A glutamate at the start of a short helix is the landmark of this site on a bacterial Imm33 domain-containing immunity protein. The binder is an antibody Fv, with residues numbered sequentially along each chain. Every structure and every effect on binding described here is computed, and none is measured.

Target sequence: MSKKFKLRADEIKDVAKGCGGCIATDMITVHGKKVGYMYRDEPRNDMDSGWCFMWGKESEKYMDDPSNHEIYDVNTIANYSPDIVEFLDAPYGSAFERNAEGKLVEIDD

Starting design: VH: QVQLKESGPGLVAPSQSLSITCTVSGFSLTFHGINWVRQPPGKGLEWLGMIGRRGSARYNSALKSRLSISKDNSKSQVFLKMNSLHTDDTARYYCARRFYRSLAYWGQGTTLTVSS VL: DIQMTQSPASLSASVGETVTITCRASGNIGNSLAWYQQKQGKSPQLLVYYADILADGVPSRFSGSGSGTQYSLKINSLQPEDFGSYYCQHGTGYSWTFGGGTKLEIK

That glutamate is the target's Glu60. The site also takes in the loop before it (Trp55 to Ser59), strands carrying Tyr37, Tyr39 and Glu97, and an acidic tail ending in Asp108 and Asp109. Binder residues are always marked heavy-chain or light-chain; all others belong to the target.

## Mutant 1

Problem: For binding to the target, is heavy-chain R53K/S56W/Y105G a predicted upgrade or downgrade?

Solution: A large predicted downgrade. Heavy-chain Arg53 packs on Tyr39 and forms salt bridges with both Asp41 and Asp109. Lysine, lacking the broad guanidinium group, stays with the tail but loses Tyr39 and Asp41. Heavy-chain Trp56 gives up serine's side-chain hydrogen bond to Asp108, and heavy-chain Gly105 loses tyrosine's hold on Glu60. Any of these losses could contribute.

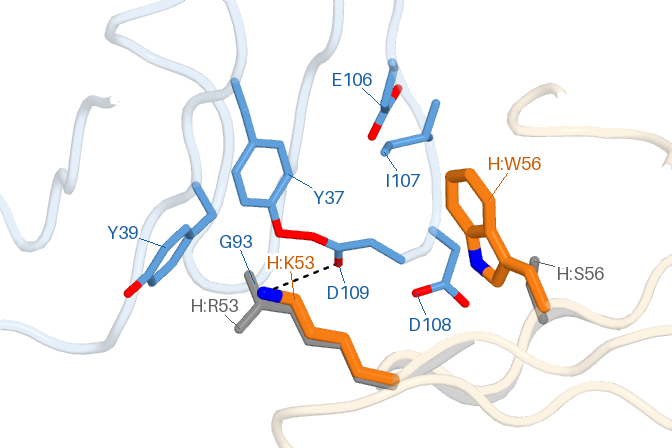
Heavy-chain R53K/S56W near target Tyr39, Asp108 and Asp109, with old side chains gray, new ones orange and target residues blue. Dashes in these pictures mark polar contacts in a single prediction; the discussion ignores those that don't recur across predictions.

## Mutant 2

Problem: Might heavy-chain R54K with light-chain I53A be expected to bind more poorly?

Solution: No; predicted binding is similar, and the starting design stays. Heavy-chain Lys54 trades arginine's contacts with Gly93 for contacts with Asp108. Light-chain Ala53 still packs on Lys57, which gains a salt bridge with light-chain Asp52, while light-chain Asp56 comes close to the like charge of Glu60. Gains and losses seem to cancel.

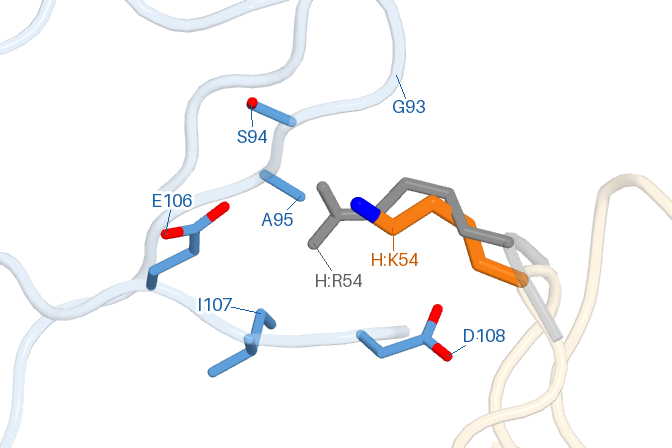
Heavy-chain R54K near target Gly93 and Asp108.

## Mutant 3

Problem: Suppose heavy-chain F99H with light-chain I53F/G93W is available to order. Is it predicted to bind better or worse than the best design so far?

Solution: Better; modelled binding improves, and all three edits carry forward. Heavy-chain His99, in CDR-H3, keeps phenylalanine's packing on Ser59 and Glu60, and its polar ring adds hydrogen bonds to Glu60 and the Glu58 backbone. Light-chain Phe53 reaches Trp55 as well as Lys57.

Light-chain Gly93, in CDR-L3, offers only a backbone hydrogen bond to Glu97. Tryptophan also bonds to Glu97 and spreads over Tyr37, Ile107 and Asp109. Rings that both pack and donate hydrogen bonds plausibly suit this acidic surface, though no edit can be credited alone.

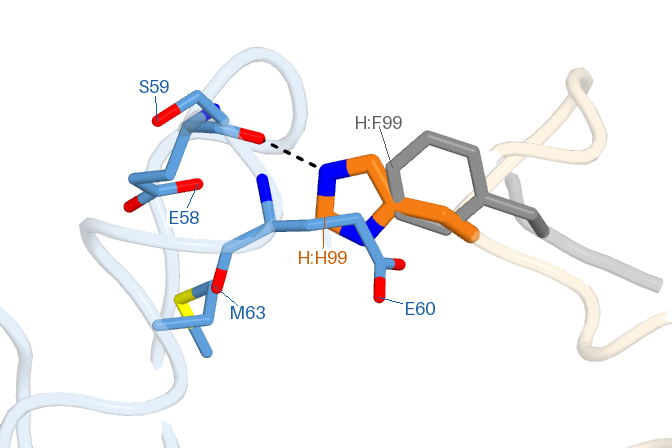
Heavy-chain F99H beside target Glu58, Ser59 and Glu60.

## Mutant 4

Problem: Does heavy-chain R54N/Y100P with light-chain F53R reduce predicted affinity?

Solution: Yes, it reduces it sharply, and no reliable bound arrangement emerges, so only the old contacts offer clues. Heavy-chain Tyr100 lies on Tyr37 and the Gly56 to Glu58 stretch and hydrogen-bonds to Glu58; proline lacks its reach and constrains the loop. Heavy-chain Asn54 cannot form arginine's salt bridges with Asp41 and Glu42, and light-chain Arg53 would bring positive charge toward Lys57.

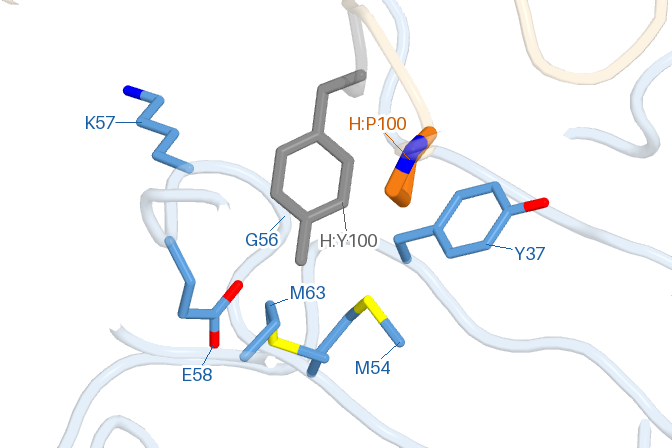
Heavy-chain Y100P with target Tyr37, Gly56, Lys57 and Glu58.

## Mutant 5

Problem: Does heavy-chain A104S with light-chain W96F weaken the modelled interaction?

Solution: No, the modelled interaction tightens, and both edits join the best design so far. Heavy-chain Ala104 only packs on Glu60. Serine keeps that fit and adds a hydroxyl that bonds to the glutamate, an appealing explanation for the gain. Light-chain residue 96 has no lasting target contact before or after, but it could help indirectly by adjusting nearby loops.

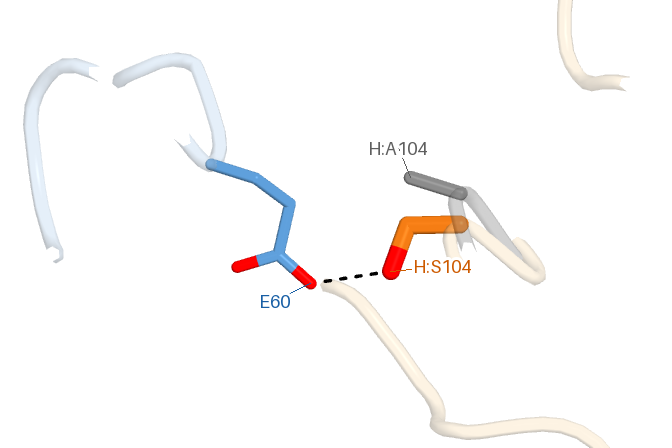
Heavy-chain A104S beside target Glu60.

## Mutant 6

Problem: Is heavy-chain F31H/R54K/R58L an upgrade or a downgrade for predicted binding?

Solution: A downgrade in the prediction. Heavy-chain Leu58 forfeits arginine's salt bridge with Asp108, and light-chain Tyr94 also lets go of that aspartate. Heavy-chain His31 loses only phenylalanine's glancing contact with Tyr39 and Asp41. Heavy-chain Lys54 stays on Gly93 and gains a salt bridge with Asp109. Since that lysine also appears in the neutral mutant 2, the looser grip on Asp108 is the likelier cause.

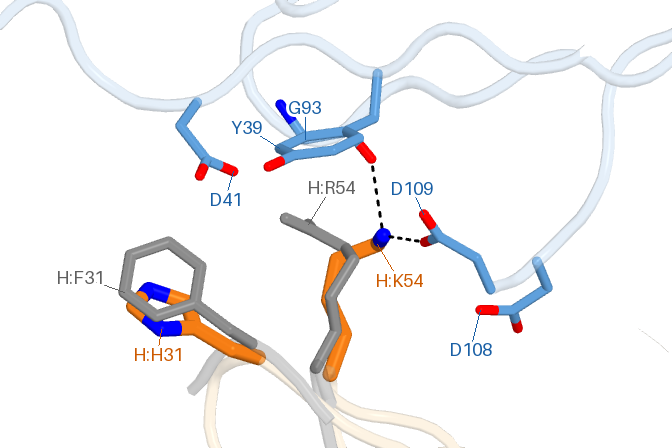
Heavy-chain F31H/R54K with target Tyr39, Asp41, Gly93 and Asp109.

## Mutant 7

Problem: Should heavy-chain S104N with light-chain Y94L be expected to bind more poorly?

Solution: Yes, much poorer binding is expected. Heavy-chain Asn104 still hydrogen-bonds to Glu60 but loses serine's packing. Light-chain Tyr94 packs on Asp108 and bonds to its backbone, whereas leucine makes no lasting contact. The heavy-chain Arg58 salt bridge to Asp108 goes too, and new backbone bonds to the tail apparently cannot compensate.

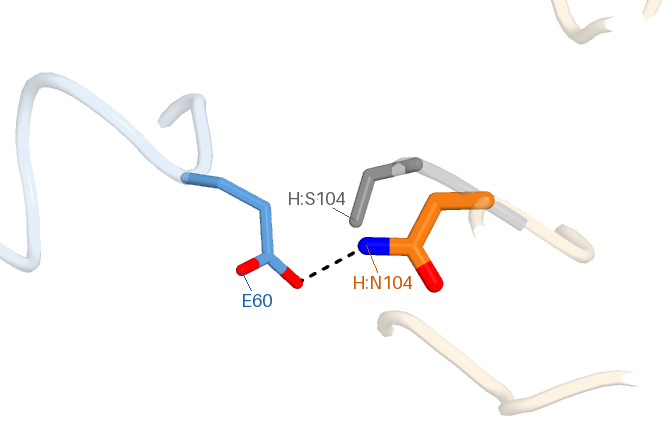
Heavy-chain S104N beside target Glu60.

## Mutant 8

Problem: Before ordering heavy-chain Y105T with light-chain Y49P/Y50P, should we expect better or worse binding than the best design so far?

Solution: Neither; predicted binding is about the same, and the edits are not kept. The light-chain prolines abandon both tyrosines' packing on Lys57, along with the backbone contacts that the framework residue, light-chain Tyr49, makes at Lys57 and Ser59. Heavy-chain Thr105 swaps packing on Glu60 for a hydrogen bond, and heavy-chain His99 shifts toward the Glu60 backbone and Met63. Either these changes compensate or the light-chain tyrosines contribute little.

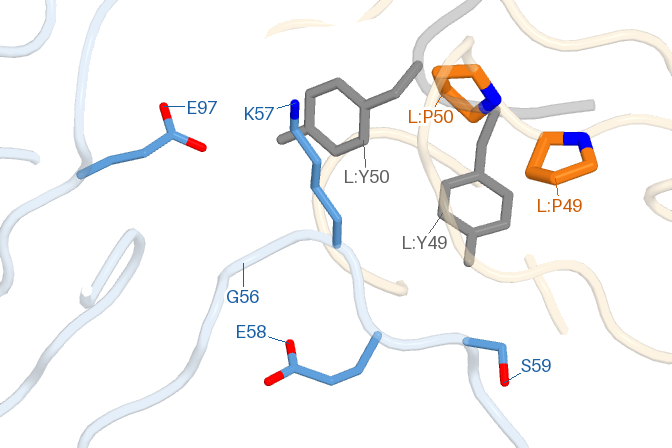
Light-chain Y49P/Y50P near target Lys57, Glu58 and Ser59.

## Mutant 9

Problem: Does heavy-chain G52L/A57T lower the computed affinity?

Solution: No, computed affinity stays roughly as is, and the best design so far stands. Heavy-chain Gly52, in CDR-H2, only grazes Asp109, while leucine packs on both Asp108 and Asp109. Heavy-chain residue 57 stays off the target. Heavy-chain Ser56 loses its bond to Asp108 as heavy-chain Arg54 moves from Gly93 to Glu42 and Asp109, so the added bulk seems merely to redistribute contacts.

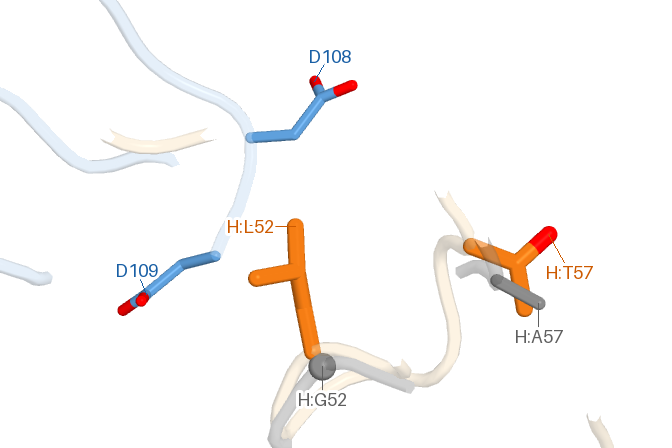
Heavy-chain G52L/A57T near target Asp108 and Asp109.

## Mutant 10

Problem: Does heavy-chain S56G/Y100I with light-chain Y94W weaken the predicted interaction?

Solution: Yes, it greatly weakens the predicted interaction. Heavy-chain Ile100 touches only Gly56, losing tyrosine's packing on Tyr37 and Lys57 and its bond to Glu58. Heavy-chain Gly56 drops serine's bond to Asp108. Light-chain Trp94 packs on Ile107 and Asp108 but lacks tyrosine's bond to the tail's backbone. Each edit removes a hydrogen bond, and packing alone seems a poor replacement.

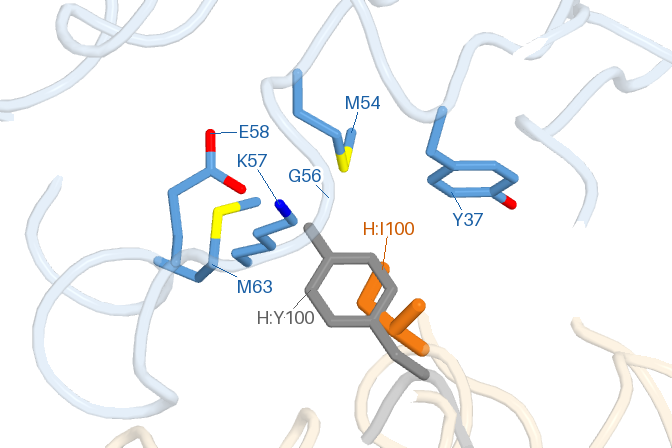
Heavy-chain Y100I with target Tyr37, Gly56, Lys57 and Glu58.

## Mutant 11

Problem: Would heavy-chain S56A/S104E with light-chain Y94L be an upgrade or a downgrade in modelled binding?

Solution: A steep modelled downgrade. Heavy-chain Glu104 replaces serine's hydrogen bond with a negative charge against Glu60, which probably repels it. Heavy-chain Ala56 packs on Asp108 without serine's bond, and light-chain Leu94 again leaves that aspartate. Both ends of the site suffer, so the blame cannot be divided.

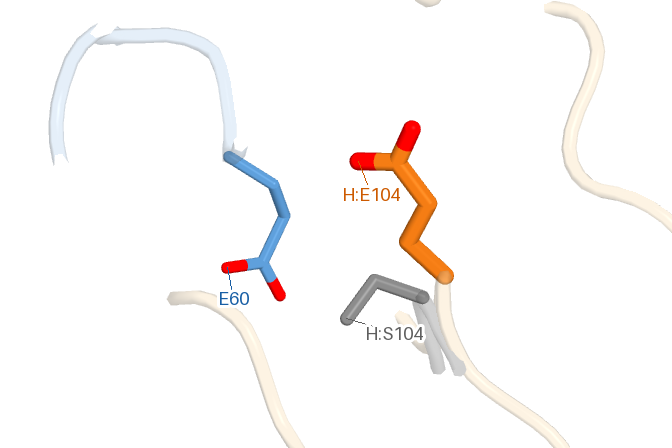
Heavy-chain S104E beside target Glu60.

## Mutant 12

Problem: Might heavy-chain S104D with light-chain Y49F be expected to bind less well?

Solution: Yes, far poorer binding is expected. Heavy-chain Asp104 also sets a carboxylate beside Glu60, and both serine's bond and that of heavy-chain His99 to the glutamate disappear. Light-chain Phe49 still packs on Lys57 but loses Ser59 and tyrosine's hydrogen bonds. Mutant 8 tolerates losing that tyrosine's contacts altogether, which makes charge repulsion the stronger suspect.

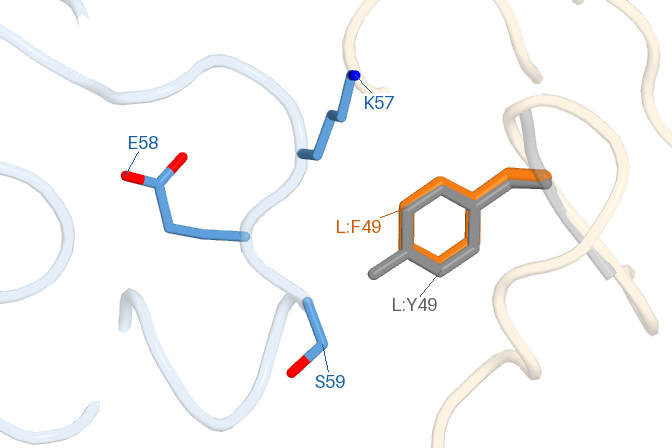
Light-chain Y49F near target Lys57, Glu58 and Ser59.

## Mutant 13

Problem: If heavy-chain Y100F with light-chain Y50K is up for ordering, does it look better or worse than the best design so far?

Solution: Much worse; predicted binding drops steeply. Heavy-chain Phe100 preserves the ring's packing but has no hydroxyl for Glu58, and heavy-chain His99 loses its bond to Glu60. Light-chain Lys50 exchanges packing on Lys57 for a salt bridge with Glu97 and a bond to the Gly56 backbone. Those look like gains, so the missing hydroxyl may matter, although the lysine cannot be cleared.

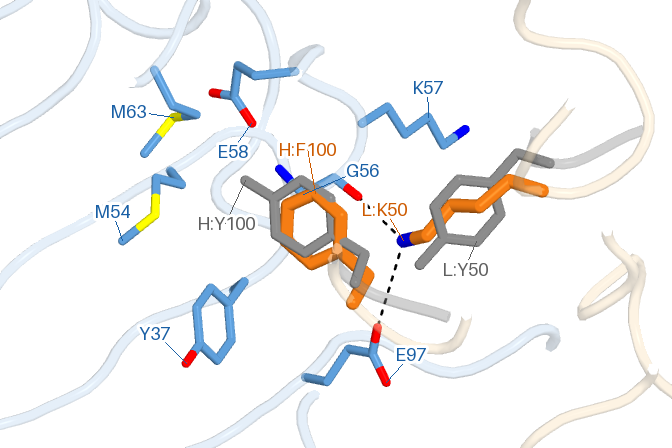
Heavy-chain Y100F and light-chain Y50K with target Gly56, Lys57, Glu58 and Glu97.

## Mutant 14

Problem: Does heavy-chain R97D/Y100E reduce the expected affinity?

Solution: Yes, expected affinity falls greatly, and the complex cannot be modelled with confidence. Heavy-chain Arg97 forms salt bridges with Glu60 and Asp64, and aspartate reverses its charge. Heavy-chain Glu100 replaces the ring that bonds to Glu58 with another acid. Repulsion is a reasonable inference, though there are no dependable new contacts to check it against.

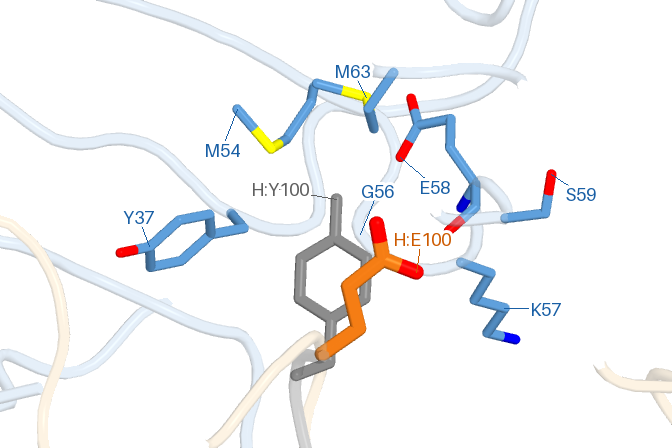
Heavy-chain Y100E with target Tyr37, Lys57 and Glu58.

## Mutant 15

Problem: Does heavy-chain R98H/Y105P with light-chain F53L loosen the computed interaction?

Solution: No, the computed interaction is essentially unaffected, and the edits are not adopted. Heavy-chain His98 loses arginine's bond to the Asp109 backbone, heavy-chain Pro105 only brushes Glu60 where tyrosine packs, and light-chain Leu53 keeps Lys57 but loses Trp55. Heavy-chain Arg97 also loses its salt bridge with Glu60. Extra contacts between heavy-chain Arg58 and Asp108 may help, but the contacts do not fully explain this tolerance.

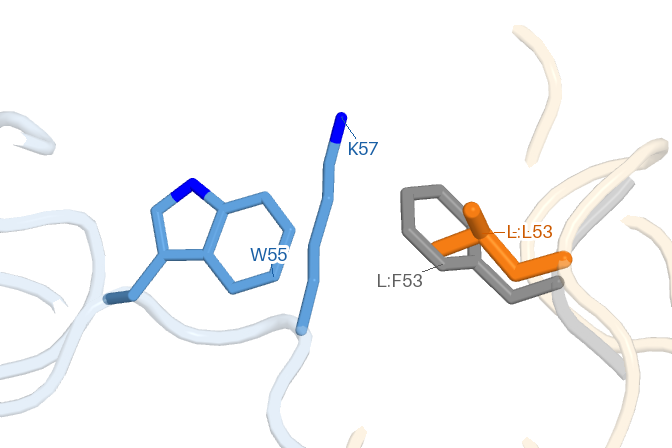
Light-chain F53L beside target Trp55 and Lys57.

## What this target wants

The best design overall is mutant 5, carrying heavy-chain F99H/A104S and light-chain I53F/G93W/W96F. It is predicted to bind far better than the starting design, with a confidently modelled interface.

Final design: VH: QVQLKESGPGLVAPSQSLSITCTVSGFSLTFHGINWVRQPPGKGLEWLGMIGRRGSARYNSALKSRLSISKDNSKSQVFLKMNSLHTDDTARYYCARRHYRSLSYWGQGTTLTVSS VL: DIQMTQSPASLSASVGETVTITCRASGNIGNSLAWYQQKQGKSPQLLVYYADFLADGVPSRFSGSGSGTQYSLKINSLQPEDFGSYYCQHGTWYSFTFGGGTKLEIK

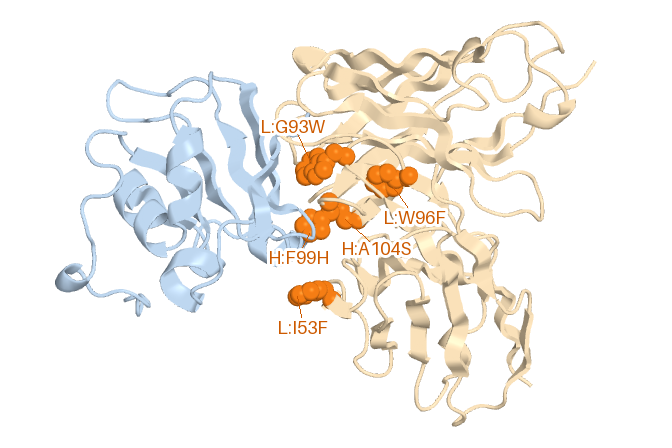
The final complex, with the target pale blue, the binder pale orange and side chains that differ from the start as orange spheres.

The predictions favor positive charges and hydrogen-bond donors facing the target's acids. Around Glu60, that means heavy-chain Arg97, His99 and a small hydroxyl at heavy-chain 104. Across the middle, they favor rings that both pack and bond: heavy-chain Tyr100 on Tyr37 and Glu58, and light-chain Trp93 on Tyr37, Glu97 and Ile107. At the tail, they favor heavy-chain Arg53 spanning Asp41 and Asp109, with heavy-chain Arg58 and light-chain Tyr94 holding Asp108.

Heavy-chain 52, 57, 98 and 105 and light-chain 49, 50 and 53 look more forgiving, as each changes in a mutant with similar predicted binding. Because the edits come in groups, all these assignments are inferences. The predictions argue most consistently against acids or larger side chains at heavy-chain 104, against replacing heavy-chain Tyr100 even with phenylalanine, and against stripping Asp108 of its polar partners.